# Substitutions in a minibinder against rhodanese

The target was rhodanese from Pseudomonadota.

Target sequence: MIKTKGGTVSNLDDILSNGNTRGKQSSLPYAGALTPQETYTLIDQGNGVVLVDVRSRAELELVGRVPLAKHIEWASYPGMVPNPDFAAQLQTQVDKNSTVIFMCRTGGRSHNAALLAQQLGYGNAYNMLEGFEGEANEFKQRTLINGWKQAGLPWNN

Starting minibinder sequence: ESLSDVDYSGMTVEEIYERLKGKEDKIKEFLKSRGINVSAELLKEILAFLAEYKKEQPFNNELIDEIFNL

Structure prediction before any mutation:
């Protein structure tokens, strides 16, 4: 059960229940999957909810960032080499009792991050669907179909 | 030679990276003018990211487009 920052029970539990149901329907090996709007509502209004952006440092600098998110890089350029310190950095920055939501560009890296978090004992780990930039259109352009930016949610360049 | 004069369509990621590396001082100066101060390590990561992006994706990002006009 998640309490609001004002201490009142709210529809935030319904949001998490929806995410959990999606996870069961998709057989996800972690707590569930959330949309960008659901994620924003949870981090804006909920206590003990942490958003972790697992994109590369280059993406944060050049594509933009979510001001409310923590940053723990999953893999780095060149070659998208896995971050060997990811587990330690996660455990230093995020309490295991937190509801933790992972995001990346489109949901792939953050799926792997959520899986690892579950294995490390984060019982309330979620993947953010669609990611920051979303799917590419037929011209290989992003931010026009879905994702955090397309949804009009707060971000900085 | 401007990065905008380059035909990227036949280049590997490594070839694009070397073109960007040839402009790294200009890229760093441009980023600084936009309030983005990067270490030498981060600049190398940025150039690698840009090479991958240019090879795989058209940009619809003004900052990245400006970099490729340097």
């Amino acid at each position: 059960m998640i309490k609001t920052k004002g201490g009142t029970v709210s529809n935030l539990d319904d949001i998490l229940s929806n995410g959990n149901t999606r996870g069961k329907q998709s057989s996800l090996p972690y707590a569930g999957a959330l949309t960008p709007q659901e994620t924003y509502t949870l981090i804006d209004q909920g206590n003990g909810v942490v958003l972790v952006d697992v994109r590369s440092r280059a993406e944060l600098e050049l594509v933009g960032r979510v001001p409310l998110a923590k940053h723990i890089e999953w893999a780095s350029y060149p070659g998208m080499v896995p971050n060997p310190d990811f587990a330690a950095q996660l455990q230093t920055q995020v309490d295991k009792n937190s509801t933790v939501i992972f995001m990346c560009r489109t949901g792939g890296r953050s799926h792997n991050a959520a899986l690892l978090a579950q294995q490390l004992g984060y019982g309330n780990a979620y993947n953010m669907l669609e990611g920051f930039e979303g799917e590419a259109n037929e011209f290989k352009q992003r931010t026009l179909i879905n994702g955090w930016k397309q949804a009009g949610l707060p971000w900085n360049n | 030679e401007s990065l905008s004069d380059v035909d990227y369509s036949g280049m590997t990621v490594e070839e694009i990276y070397e073109r960007l590396k040839g402009k790294e001082d200009k890229i760093k100066e441009f980023l600084k003018s936009r309030g983005i101060n990067v270490s030498a390590e981060l600049l190398k990561e940025i150039l690698a990211f840009l090479a991958e992006y240019k090879k795989e994706q058209p940009f619809n990002n003004e900052l990245i487009d400006e970099i490729f006009n340097l």

All structures and outcomes here were predicted by computation, and none was measured.

## Leu50 to Arg, Asn60 to Thr

Our first mutant, Leu50 to Arg with Asn60 to Thr, ranked far worse than the start. Leu50, in the binder's second helix, had rested against target Leu62, while loop residue Asn60 hydrogen-bonded to the backbone of target Arg142. The mutant could not be placed reliably. A charge probably suited that hydrophobic contact poorly, though either substitution could have been responsible.

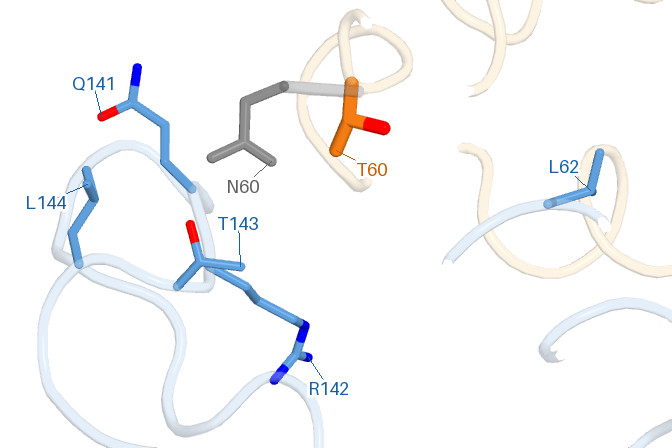
Asn60 to Thr, with the old side chain gray, the new one orange, and target Leu62 and Gln141 through Leu144 blue. These views use one predicted model apiece and draw its polar contacts as dashes; the text goes by what most predictions agree on, which may be fewer bonds.

## Tyr53 to Glu, Gln57 to Glu

Changing both Tyr53 and Gln57 to Glu was predicted to boost binding. In helix 2, Tyr53 had only grazed target Arg105 and Glu133, whereas Glu53 formed a salt bridge with Arg105. Binder loop position 57 brushed target Lys140 before and after. The new charge pair offered a plausible explanation, although neither substitution was tested alone. This mutant became the running best.

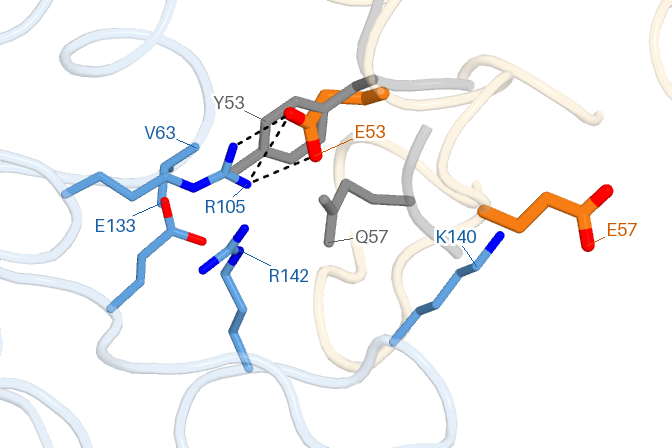
Tyr53 to Glu and Gln57 to Glu, with target Arg105, Glu133, Lys140 and Arg142.

## Leu31 to Met, Ile36 to Ala

The calculation strongly disfavored Leu31 to Met with Ile36 to Ala. Leu31, in helix 1, had scarcely reached target Leu62, but loop residue Ile36 had leaned on target Glu61. No dependable arrangement emerged, perhaps because alanine was too short to preserve that packing.

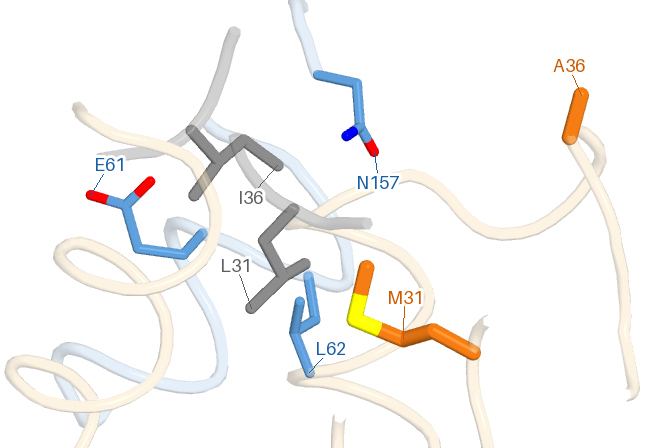
Leu31 to Met and Ile36 to Ala, overlaid on the earlier pose beside target Glu61, Leu62 and Asn157.

## Glu41 to Asp, Asn60 to Ser

With Glu41 to Asp and Asn60 to Ser, the design ranked worse than the running best. Either acid at position 41, in helix 2, only skimmed target Arg57. Ser60 settled against target Gln141, where Asn60 had made glancing contacts. Elsewhere, binder Glu57 gained salt bridges to target Arg105 and Arg142, so the contacts did not explain the decline.

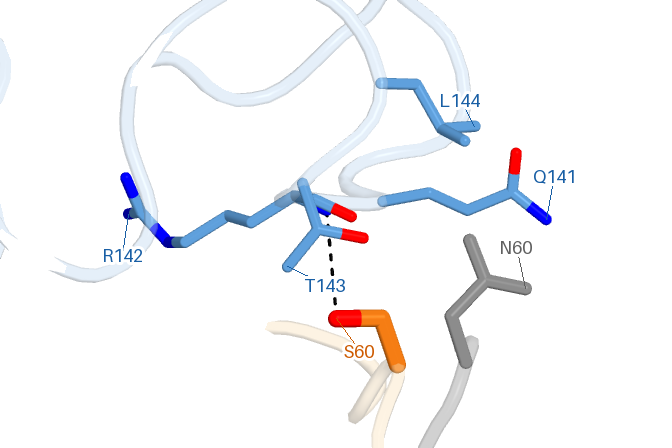
Asn60 to Ser, with target Gln141, Arg142, Thr143 and Leu144.

## Leu50 to Phe, Ile64 to Met

The modelled interface deteriorated sharply with Leu50 to Phe and Ile64 to Met. Phe50 still lay against target Leu62, while Met64, in helix 3, lost isoleucine's faint contact with it. The ring may have fitted less well than leucine, but its effect could not be separated from methionine's.

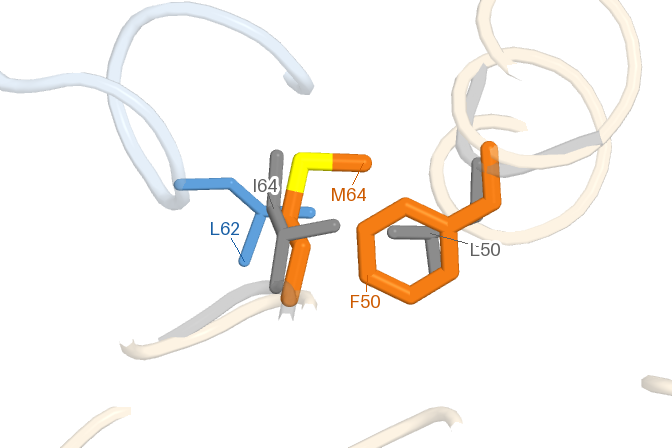
Leu50 to Phe and Ile64 to Met, around target Leu62.

## Asn61 to Met, Leu63 to Ser

The mutant combining Asn61 to Met and Leu63 to Ser was expected to be a much weaker binder. Both original residues had engaged target Leu62: Asn61, in a loop, hydrogen-bonded to its backbone, and Leu63, in helix 3, nestled against it. The new pose was uncertain. Methionine lacked the amide and serine the hydrophobic bulk, so either loss could have mattered.

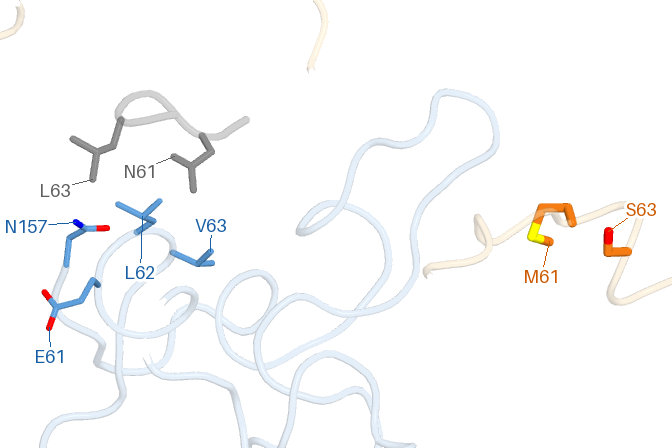
Asn61 to Met and Leu63 to Ser, overlaid on the earlier pose near target Glu61, Leu62 and Val63.

## Leu31 to Tyr, Ala48 to Val

Next came Leu31 to Tyr with Ala48 to Val, which ranked far worse. Ala48, in helix 2, had sat against target Pro78, and Leu31 at the fringe of target Leu62. Both substitutions added bulk, but without a trustworthy pose, crowding remained a guess.

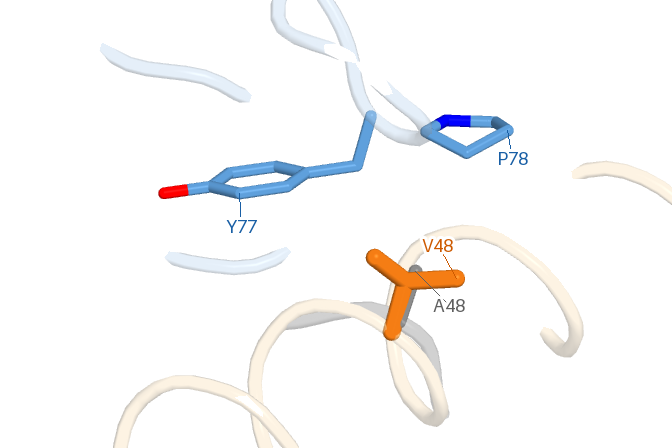
Ala48 to Val, beside target Tyr77 and Pro78.

## Leu50 to Trp

Leu50 to Trp, on its own, was predicted to diminish binding greatly. Tryptophan failed to keep leucine's contact with target Leu62, and the binder shifted. Notice how the effect spread: binder Asn61 and Leu63 also let go of Leu62. New contacts from binder Glu52 to target Pro78 and Gly79 did not compensate. The large ring apparently could not fit where leucine had.

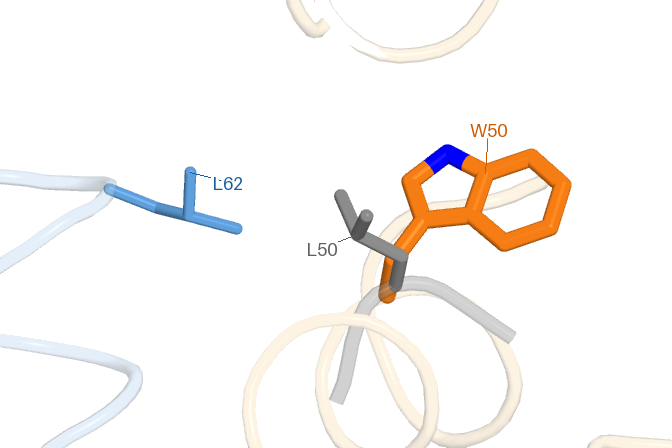
Leu50 to Trp, with target Leu62.

## Glu45 to Leu

Glu45 to Leu was heavily disfavored by the calculation. This helix 2 glutamate had formed a salt bridge with target Arg57 while lying near the like charge of target Glu73. Leucine removed the charge altogether, and no convincing pose remained. The attraction had probably been worth more than the repulsion cost.

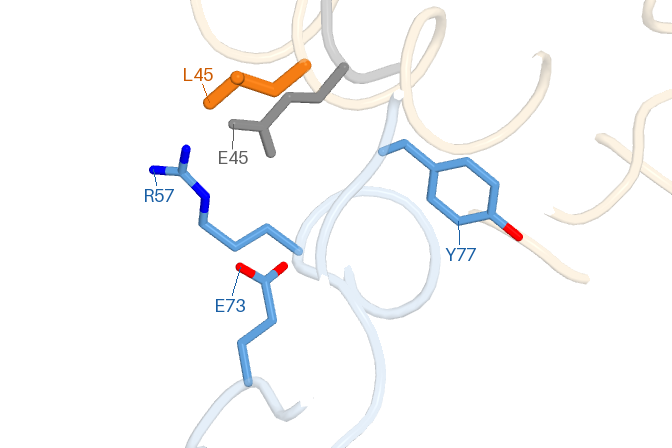
Glu45 to Leu, overlaid on the earlier pose with target Arg57, Glu73 and Tyr77.

## Tyr8 to Phe, Leu63 to Ile

Pairing Tyr8 to Phe with Leu63 to Ile gave a mutant that ranked far worse. Loop residue Tyr8 had made no lasting target contact, while Leu63 had pressed against target Leu62. Both substitutions were conservative, yet the binder's placement became unreliable, for reasons the contacts did not reveal.

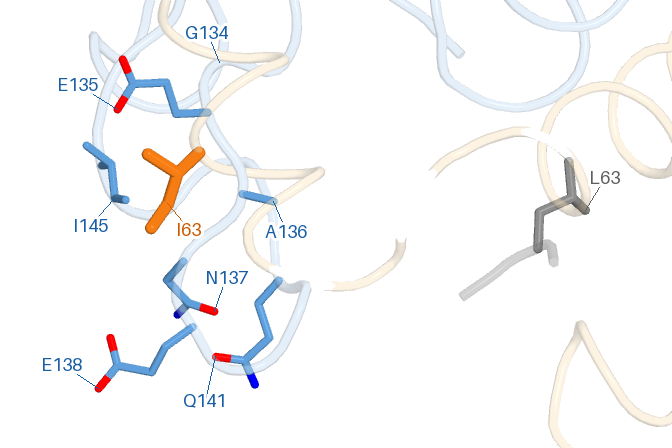
Leu63 to Ile, overlaid on the earlier pose, with target Gly134 through Glu138, Gln141 and Ile145.

## Phe49 to Tyr, Pro58 to Ser

The modelled interface improved with Phe49 to Tyr and Pro58 to Ser. In helix 2, Tyr49 kept the ring's contacts with target Ala58, Glu59, Leu62 and Tyr77, though not Val63. In the binder's loop, Ser58 turned a passing contact with target Lys140 into a hydrogen bond between backbones. Proline's rigidity and missing backbone NH may have prevented that pairing. Binder Leu42 also gained packing against target Glu61. Credit belonged to the pair, and both joined the running best.

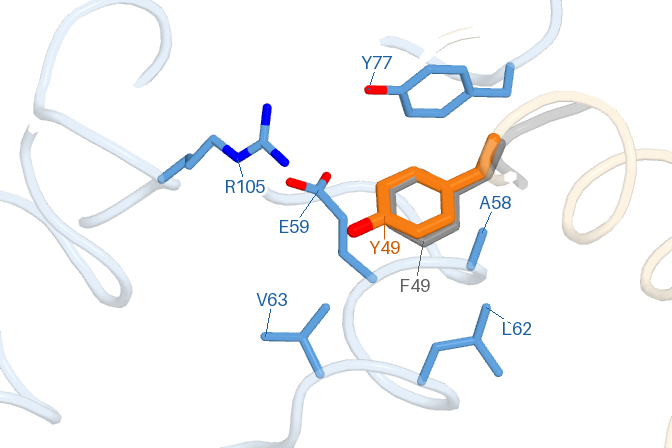
Phe49 to Tyr, among target Ala58, Glu59, Leu62, Val63, Tyr77 and Arg105.

## Leu63 to Ile

Now made alone, Leu63 to Ile was favored by the calculation and carried forward. Ile63 only brushed target Leu62 and Asn157, giving up leucine's closer packing, while binder Glu52 gained contact with target Pro78. Perhaps the binder settled differently. The earlier setback involving this substitution may therefore have reflected Tyr8 to Phe or the different surrounding sequence.

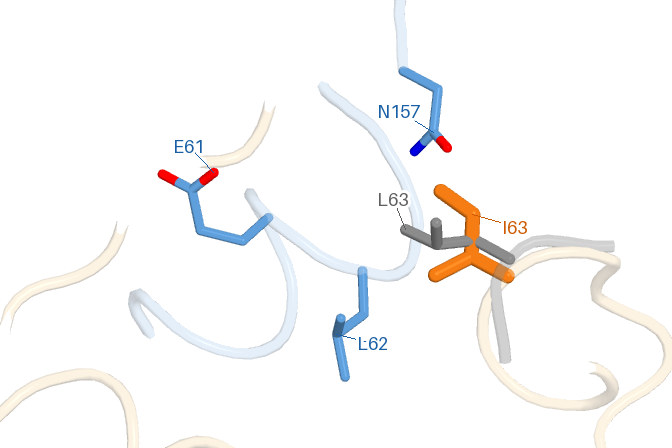
Leu63 to Ile, near target Glu61, Leu62 and Asn157.

## Leu50 to Tyr, Glu52 to Leu

A far weaker binder was expected from Leu50 to Tyr with Glu52 to Leu. Tyr50 stayed against target Leu62. Glu52, in helix 2, had contacted target Tyr77 and Pro78 and hydrogen-bonded to the Gly79 backbone; leucine retained only Tyr77. Hydrogen bonds from binder Glu53 and Lys55 to the target also vanished. Lost polar contacts, another ring at position 50, or both could have been the cause.

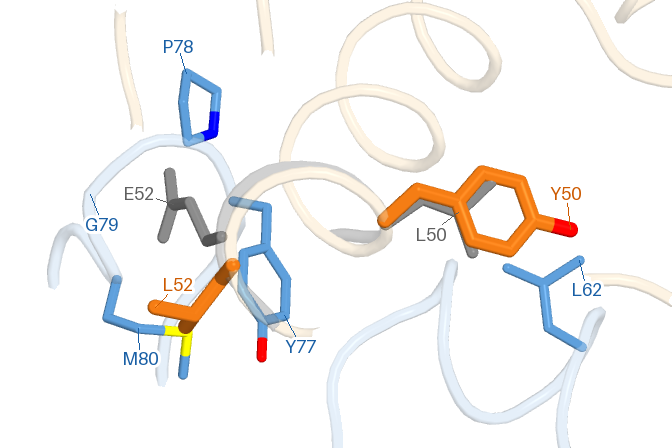
Leu50 to Tyr and Glu52 to Leu, with target Leu62, Tyr77, Pro78 and Gly79.

## Tyr49 to Ile, Glu52 to Leu

With Tyr49 to Ile and Glu52 to Leu, the modelled interface deteriorated markedly. In the running best, Tyr49 hydrogen-bonded to target Arg105; the shorter isoleucine lost that bond and the contact with target Glu59. Leu52 again kept only target Tyr77. Two poor outcomes thus cast suspicion on Leu52 without isolating it.

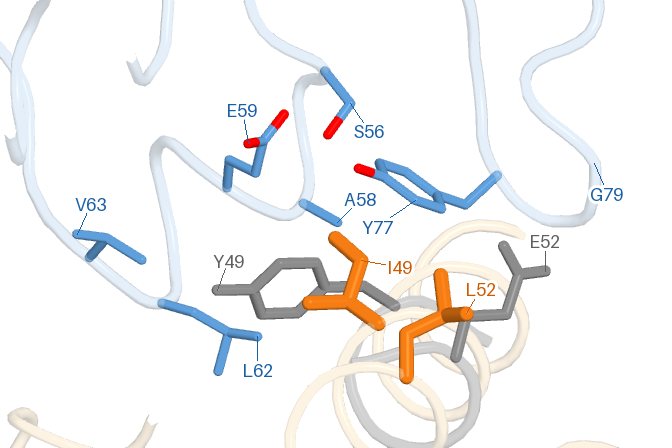
Tyr49 to Ile and Glu52 to Leu, with target Ala58, Glu59, Leu62, Tyr77 and Gly79.

## Glu45 to Asp, Ser58 to Trp

Glu45 to Asp with Ser58 to Trp was predicted to diminish binding. Aspartate kept the charge but lost the bridge to target Arg57, presumably for lack of reach. Trp58 merely grazed target Phe139 and Lys140, without serine's backbone hydrogen bond. Binder Glu57 also lost its bridge to target Arg105, so several losses may have added up.

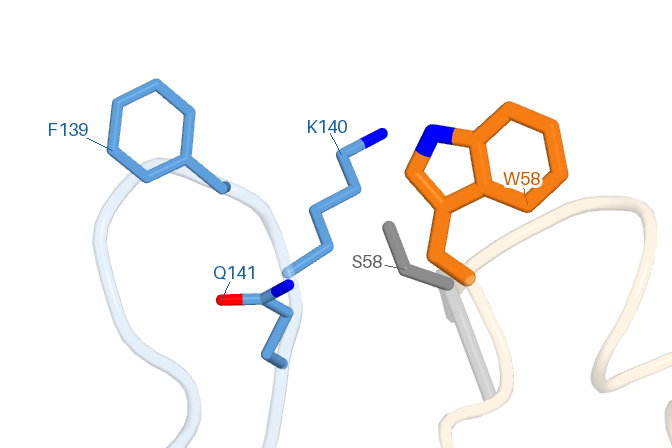
Ser58 to Trp, beside target Phe139, Lys140 and Gln141.

## Glu57 to Gln, Ile63 to Leu

Two reversions, Glu57 to Gln and Ile63 to Leu, ranked about level with the running best, which was retained. Neutral Gln57 gave up salt bridges to target Arg105 and Arg142, while Leu63 regained its packing against target Leu62. These effects might have cancelled, but isoleucine had earlier been favored, so the contacts left the tie partly unexplained.

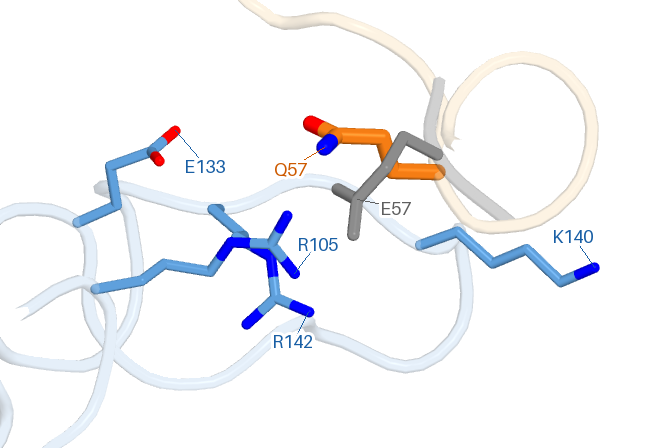
Glu57 to Gln, with target Arg105, Glu133, Lys140 and Arg142.

## The final design and what the predictions favored

The overall best carried Phe49 to Tyr, Tyr53 to Glu, Gln57 to Glu, Pro58 to Ser and Leu63 to Ile. It ranked far better than the start, with a confidently predicted interface.

Final sequence: ESLSDVDYSGMTVEEIYERLKGKEDKIKEFLKSRGINVSAELLKEILAYLAEEKKEESFNNEIIDEIFNL

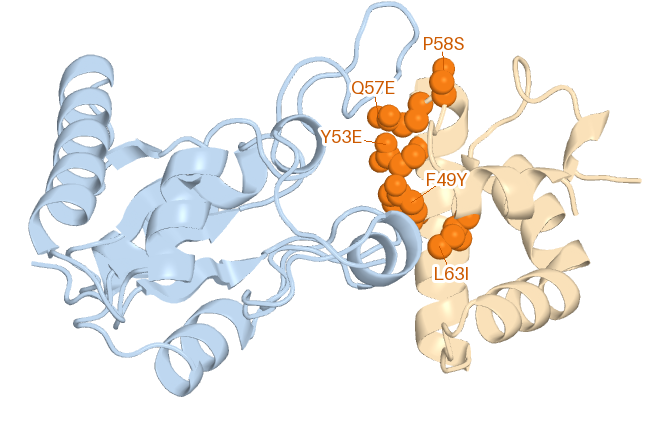
The final complex, with the target pale blue, the binder pale orange and the substituted side chains as orange spheres.

So what did this target want? The predictions favored aliphatic packing around target Leu62, supplied by binder Ile46, Leu50 and Ile64, with Asn61 bonding to its backbone and Ile63 at the edge. An aromatic ring at binder position 49 spanned target Leu62 and Tyr77, and as tyrosine it also reached Arg105.

Around that center, they favored polar partners: binder Glu45 for target Arg57, Glu52 for the Gly79 backbone, Glu53 for Arg105, and Ser58 for backbone pairing with Lys140. The salt bridges of binder Glu57 appeared less essential.

They disfavored tryptophan at binder position 50 and leucine at 45. Less directly, the paired substitutions argued against other rings or a charge at 50, a shorter acid at 45, isoleucine at 49, leucine at 52 and a bulky side chain at 58.